# Nanobody designs against ribosomal protein uS4

The target is uS4, a protein of the small ribosomal subunit, from Methanospirillum hungatei JF-1. The site is an arginine-rich surface made up of a short loop, the helices around it and part of a strand.

Target sequence: MGYPGKNHKQYQTPKRPFELSRIEEETRLVIEYGLRNKREVWIAKGALRKYRKAAREIIALQSTGSEQARVERKKDELIGSLQRSGMLSENADIDDVLALKVEQQLDRRLQTQVYRRGFARSPKQARQFITHGHIAIGGRRVTIPGYTVSAKEQEEISYAGSSPLVSDIHSERQRIAKVGR

The binder is a 123-residue nanobody (VHH), which starts as: QLQLVESGGGLVQAGGSLRLSCTASGFAAAMGWFRQGPGKEREFVASIMVPLGTKYYADSVKGRFTISRDNAKNTLYLQMNSLKSEDTAVYYCAAVRWVYRDYFEEEDQFDYWGKGTRVTVSS

Numbering runs sequentially along each chain and follows no antibody scheme. All structures and outcomes here are computed predictions, and real binding may differ. Each design applies one or more swaps to the incumbent, the best binder up to that point.

1. The binder is changed by Thr54Ile + Val99Ile + Arg101Thr, with no net effect predicted on binding. In the binder's CDR2 loop, position 54 trades contact with target Ala177 for target Arg121 and Arg173. In CDR3, Ile99 and Thr101 keep the hydrogen bonds to target Arg116 and Tyr115, respectively. These bonds use the binder's backbone, which may be why they survive new side chains. The starting binder remains the incumbent.

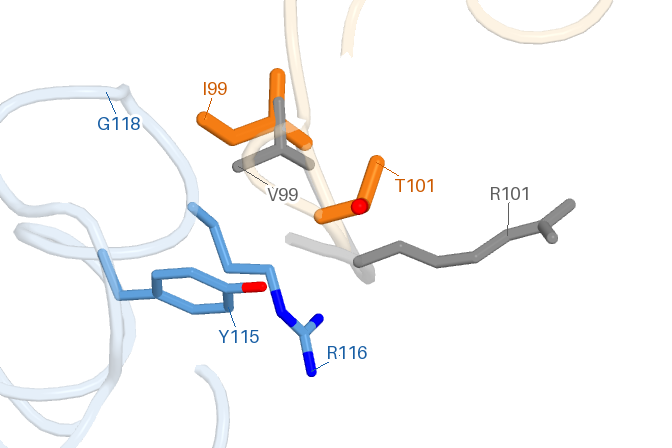
Val99Ile and Arg101Thr, old side chains in gray and new in orange, with target Tyr115, Arg116 and Gly118 in blue. These views use one predicted model apiece and draw its polar contacts as dashes; the text goes by what most predictions agree on, which may be fewer bonds.

2. Met49Leu is likely a wash. Leucine at this CDR2 position rests against target Gly118, as methionine does, and also reaches target Arg121. One medium-sized hydrophobic side chain seems to stand in for the other, and the swap is not kept.

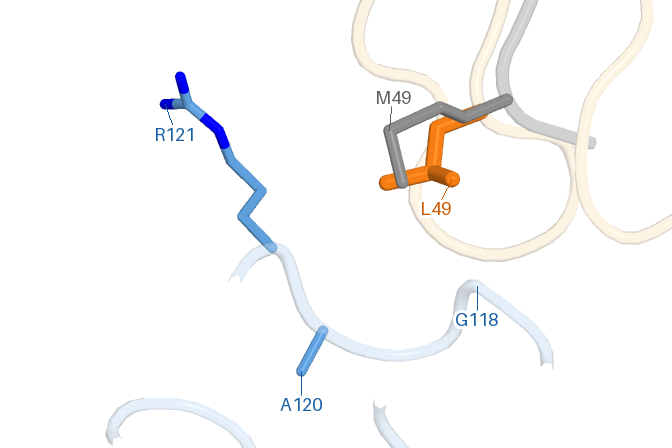
Met49Leu with target Gly118, Ala120 and Arg121.

3. The Met49Val variant is predicted to bind the target less well than the incumbent. Valine still meets target Gly118, but binder Leu52 and Arg101 lose their backbone hydrogen bonds to target Gly118 and Tyr115, and binder Trp98 leaves target Arg117. Since leucine is tolerated, the shorter, beta-branched valine may be changing how the loops sit. Met49 stays.

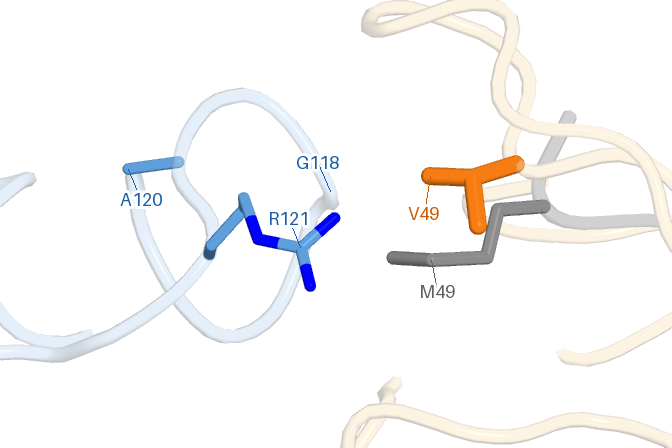
Met49Val with target Gly118, Ala120 and Arg121.

4. The binder is changed by Tyr100Ile, and no net effect on binding is expected. Tyrosine lies against target Arg116 and makes a backbone hydrogen bond to target Tyr115, whereas isoleucine only grazes both. New CDR2 contacts with target Arg173 and Ile176 may offset the loss. The incumbent is unchanged.

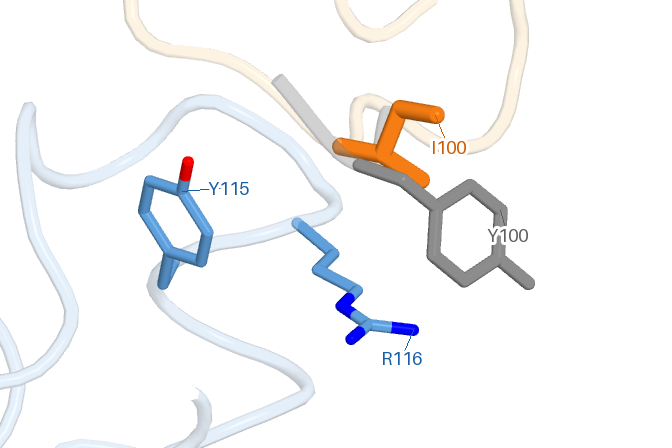
Tyr100Ile beside target Tyr115 and Arg116.

5. Ala29Tyr + Trp98Pro + Tyr100Glu is likely a major setback. In the incumbent, CDR1 residue Ala29 touches target Arg117, Trp98 spreads across target Gln113, Arg116, Arg117 and Gln154, and Tyr100 meets target Arg116. The variant cannot be placed reliably on the target. Removing aromatic rings from the arginines is a plausible cause, though no single swap can be blamed. All are discarded.

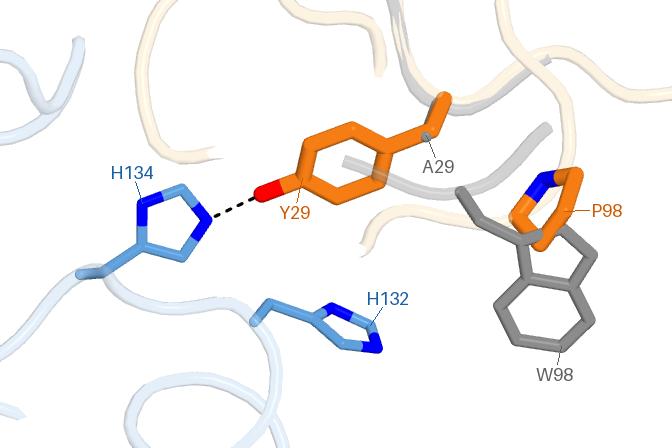
Ala29Tyr and Trp98Pro with target His132 and His134, the old binder overlaid on the new pose.

6. The Ala29Asp + Lys55Leu + Arg97Trp variant is predicted to be a far worse binder than the incumbent. Beforehand, Ala29 sits against target Arg117 and Arg97 forms a salt bridge with target Glu155, while Lys55 has no lasting partner. Afterward, the pose is too uncertain for contacts to explain the result. None of the swaps is kept.

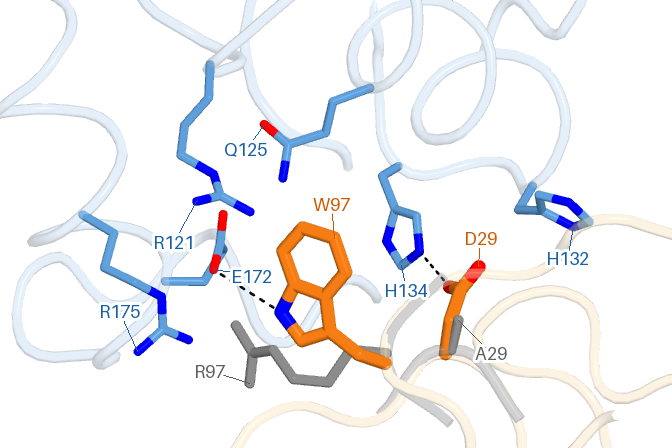
Arg97Trp and Ala29Asp with target Arg121, Gln125, His132, His134, Glu172 and Arg175, the old binder overlaid on the new pose.

7. The binder is changed by Pro51Glu + Tyr56Leu + Arg101Ile. What follows is a large predicted impairment of binding. In the incumbent, Pro51 fits against target Gly118 and Phe119, Tyr56 brushes target Arg121, and the Arg101 backbone bonds to target Tyr115. No dependable pose emerges for the variant, which is dropped. Replacing a rigid proline with a flexible, charged residue may unsettle CDR2, but that swap is not isolated.

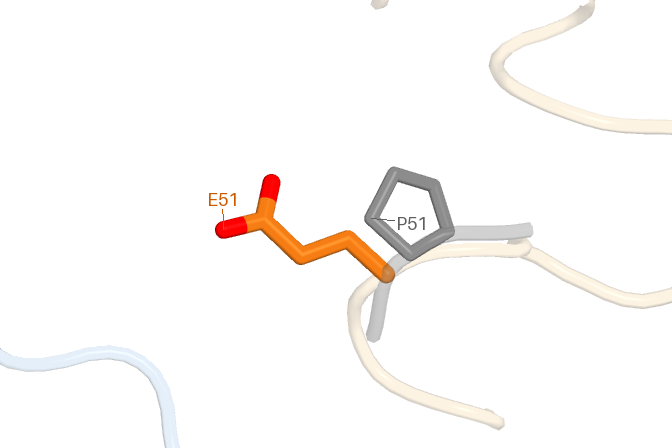
Pro51Glu, with the old binder overlaid on the new pose.

8. Tyr103Asp is likely an improvement. The contacts do not explain it: this CDR3 tyrosine only skims target Arg181, aspartate finds no steady partner, and binder Arg101 loses its bond to target Tyr115. A negative charge may simply suit the neighbourhood of so many arginines. This design becomes the incumbent.

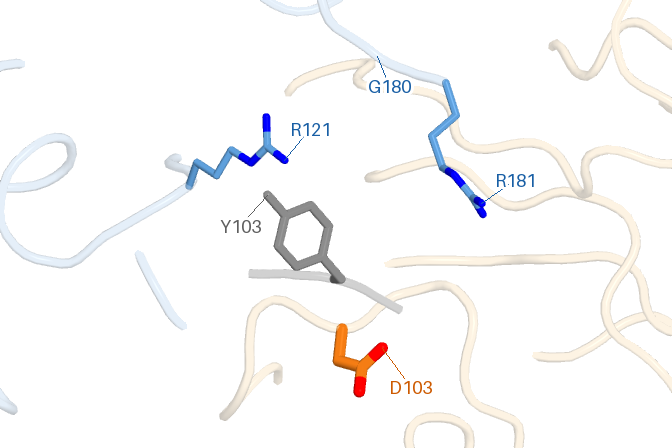
Tyr103Asp with target Arg121, Gly180 and Arg181.

9. The Asp102Phe variant is expected to bind about as well as the incumbent. Aspartate at this CDR3 position forms a salt bridge with target Arg121, and phenylalanine replaces it with packing against target Tyr115 and Arg121. The exchange appears roughly even, and the swap is not adopted.

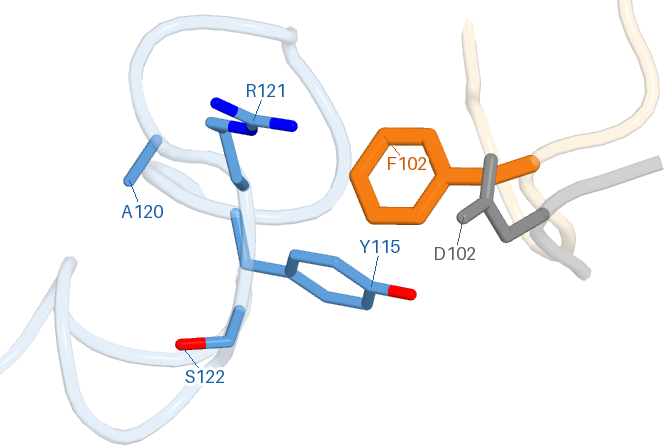
Asp102Phe with target Tyr115, Ala120, Arg121 and Ser122.

10. The binder is changed by Pro51Gln, and modelled binding is impaired. Glutamine keeps the contact with target Phe119 and the backbone hydrogen bond to target Arg173, but trades target Gly118 for Tyr159. Next door, binder Leu52 loses its backbone bond to target Gly118. The proline ring probably helps shape CDR2 to fit the target loop, and Pro51 stays.

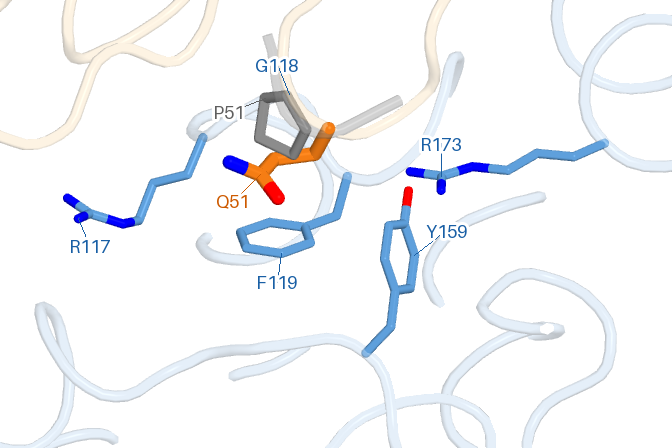
Pro51Gln with target Gly118, Phe119, Tyr159 and Arg173.

11. Phe27Val + Ala29Tyr + Met49Gln is likely a severe setback. The incumbent's Phe27 and Ala29 both lie against target Arg117, and its Met49 against target Gly118 and Arg121. The variant has no trustworthy pose and is rejected. A lost ring at 27, crowding at 29 or added polarity at 49 could each contribute.

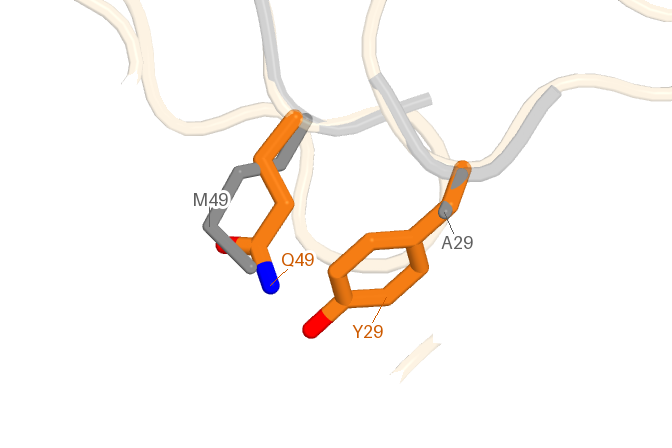
Met49Gln and Ala29Tyr, with the old binder overlaid on the new pose.

12. The Asp102Trp variant is predicted to be a better binder than the incumbent. Tryptophan gives up the salt bridge to target Arg121 and instead covers target Tyr115, Ala120 and Arg121. Its larger ring system may repay the lost charge pair where phenylalanine only breaks even. Elsewhere, binder Trp98 gains target Asp107 and Thr112, although binder Leu52 loses its backbone bond to target Gly118. The swap is carried forward.

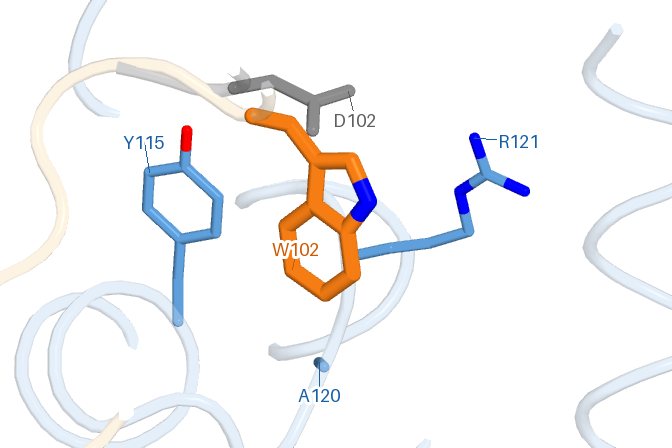
Asp102Trp with target Tyr115, Ala120 and Arg121.

13. The binder is changed by Phe27Asp + Trp98Ser + Arg101Phe, and computed binding is greatly impaired. In the incumbent, Phe27 meets target Arg117, Trp98 spans a patch from target Asp107 to Arg117, and Arg101 hardly reaches target Tyr115. The variant's placement is uncertain, and it is dropped. As in design 5, the loss of Trp98 is a reasonable suspect, but the other swaps may share the blame.

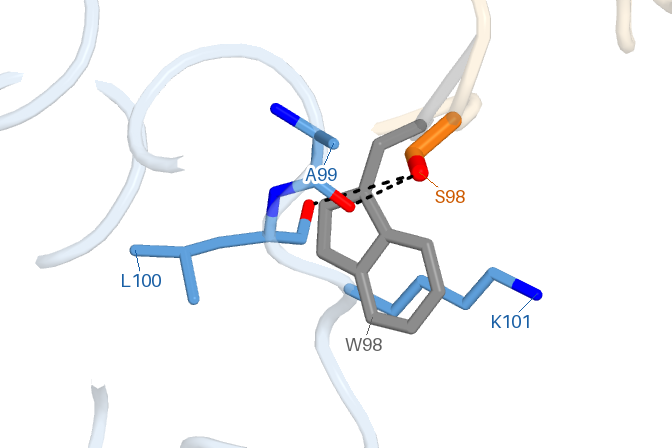
Trp98Ser with target Ala99, Leu100 and Lys101, the old binder overlaid on the new pose.

14. Arg97Lys + Val99Ile + Trp102Phe is likely a slight improvement. Lys97 lacks the salt bridge to target Glu155, but may also ease repulsion from target Arg117. Ile99 preserves the backbone bonds to target Arg116, while Phe102 retains only target Arg121. Binder Leu52 regains its backbone bond to target Gly118. The gain cannot be assigned to one swap, and all three enter the incumbent.

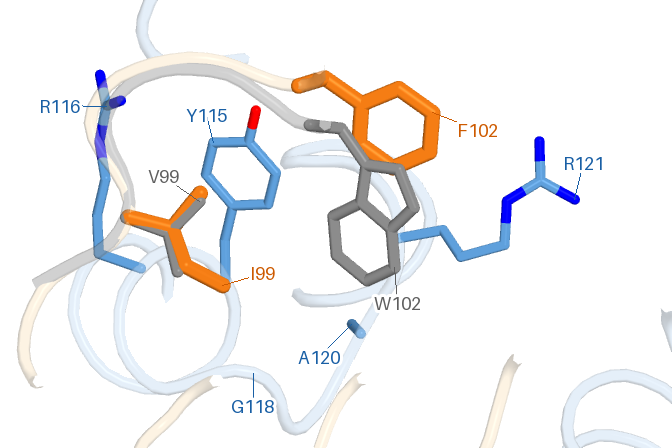
Val99Ile and Trp102Phe with target Tyr115, Arg116, Gly118, Ala120 and Arg121.

15. The Leu52Gln variant is modelled as a worse binder than the incumbent. Glutamine keeps the backbone bond to target Gly118 and adds a hydrogen bond to target Gln125, but gives up leucine's packing against target Phe119 and Ala120. The pose shifts, and binder Trp98 parts from target Asp107 and Thr112. This suggests that a hydrophobic side chain suits the spot better than a polar one. The swap is discarded.

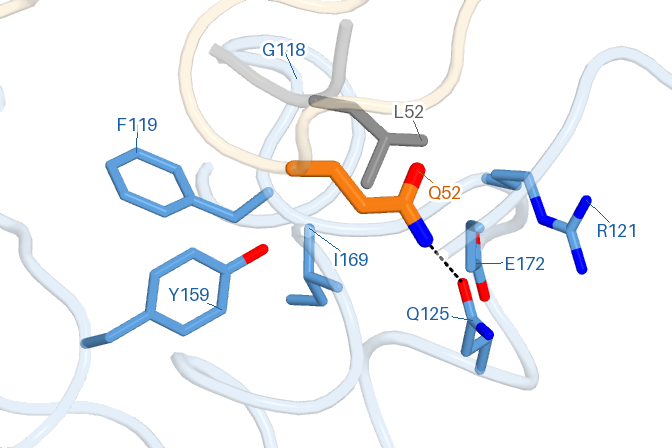
Leu52Gln with target Gly118, Phe119, Arg121, Gln125 and Ile169.

16. The binder is changed by Leu52Ile + Thr54Ile + Asp108Ser. What follows is a slight predicted enhancement of binding. Ile52 keeps target Gly118 and Phe119, lets go of target Ala120 and Arg121, and adds a backbone hydrogen bond to target Arg173. Ile54 settles against target Arg121 and Ile176, whereas threonine makes only glancing contacts. Position 108 has no steady partner either way. Snugger CDR2 packing may be responsible, though the swaps are not separated. All are kept.

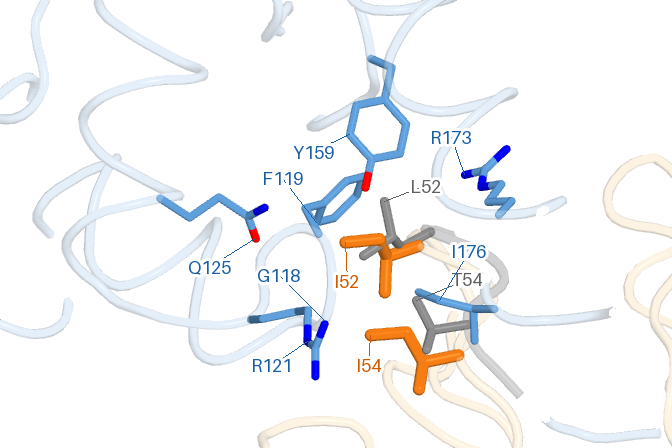
Leu52Ile and Thr54Ile with target Gly118, Phe119, Arg121, Arg173 and Ile176.

17. Ile99Val + Phe102Asp + Asp103Ser is likely a setback. Val99 keeps only part of the backbone bonding to target Arg116, and Asp102 merely brushes target Tyr115 and Arg121, which the phenylalanine ring covers. Ser103, like aspartate, has no stable contact. Binder Trp98 also loses target Asp107 and Thr112. Both the ring at 102 and the charge at 103 may be missed. The incumbent stands.

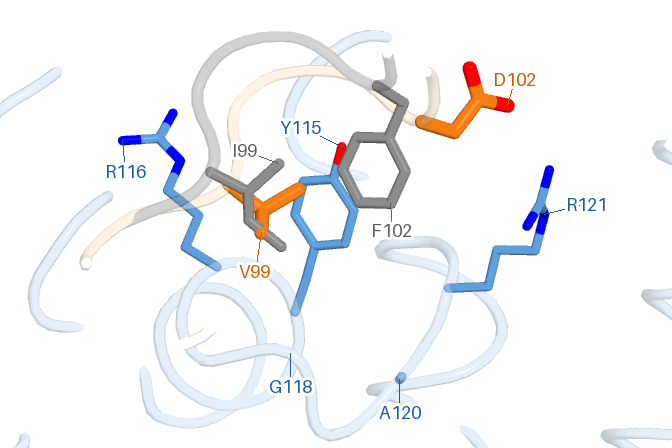
Ile99Val and Phe102Asp with target Tyr115, Arg116, Gly118, Ala120 and Arg121.

18. The Ile54Val variant is predicted to be about as good a binder as the incumbent. Valine stays against target Arg121 but no longer reaches target Ile176, while binder Ile52 gains packing with target Arg173. The extra methyl group of isoleucine seems to matter little, and the incumbent is retained.

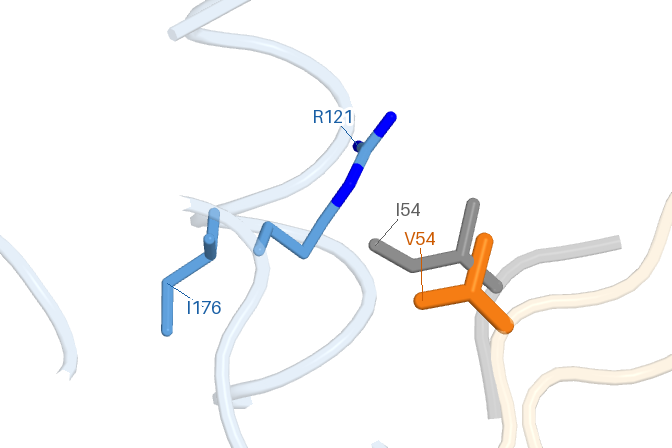
Ile54Val beside target Arg121 and Ile176.

The best binder overall is design 16, which is predicted to bind far better than the start and has a confidently modelled interface. It carries Leu52Ile + Thr54Ile + Arg97Lys + Val99Ile + Asp102Phe + Tyr103Asp + Asp108Ser.

Final sequence: QLQLVESGGGLVQAGGSLRLSCTASGFAAAMGWFRQGPGKEREFVASIMVPIGIKYYADSVKGRFTISRDNAKNTLYLQMNSLKSEDTAVYYCAAVKWIYRFDFEEESQFDYWGKGTRVTVSS

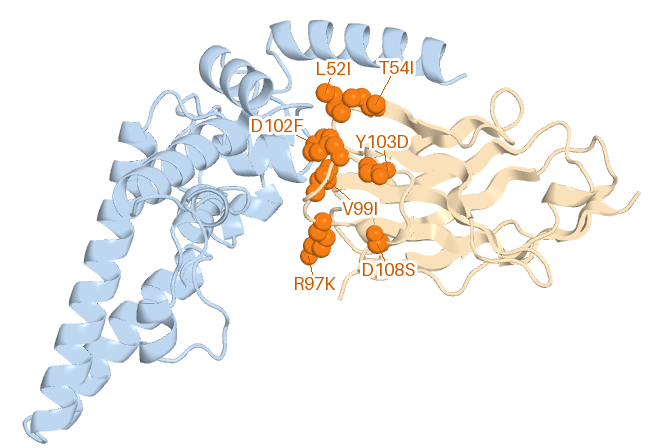
The whole final complex, with the target in pale blue, the binder in pale orange and side chains that differ from the start as orange spheres.

The predictions favor a binder that grips the target from Tyr115 to Arg121 with backbone hydrogen bonds, surrounded by hydrophobic and aromatic side chains. Binder positions 99 and 100 bond to target Arg116, position 52 to target Gly118, and positions 51 and 52 to target Arg173. In CDR2, the favored residues are methionine or leucine at 49, proline at 51, leucine or isoleucine at 52, and isoleucine or valine at 54.

Binder Phe27, Ala29 and Trp98 cover target Arg117, with the tryptophan reaching broadly across the adjoining helical surface. Position 99 accepts valine or isoleucine. Position 102 suits an aromatic ring against target Tyr115 and Arg121, though only tryptophan gives a predicted gain on its own. Aspartate is favored over tyrosine at 103, even without a steady contact.

The swaps to avoid are valine at 49 and glutamine at 51 or 52. Combinations that replace binder Phe27, Ala29, Pro51 or Trp98 give the largest predicted losses, although the share due to each swap is unresolved.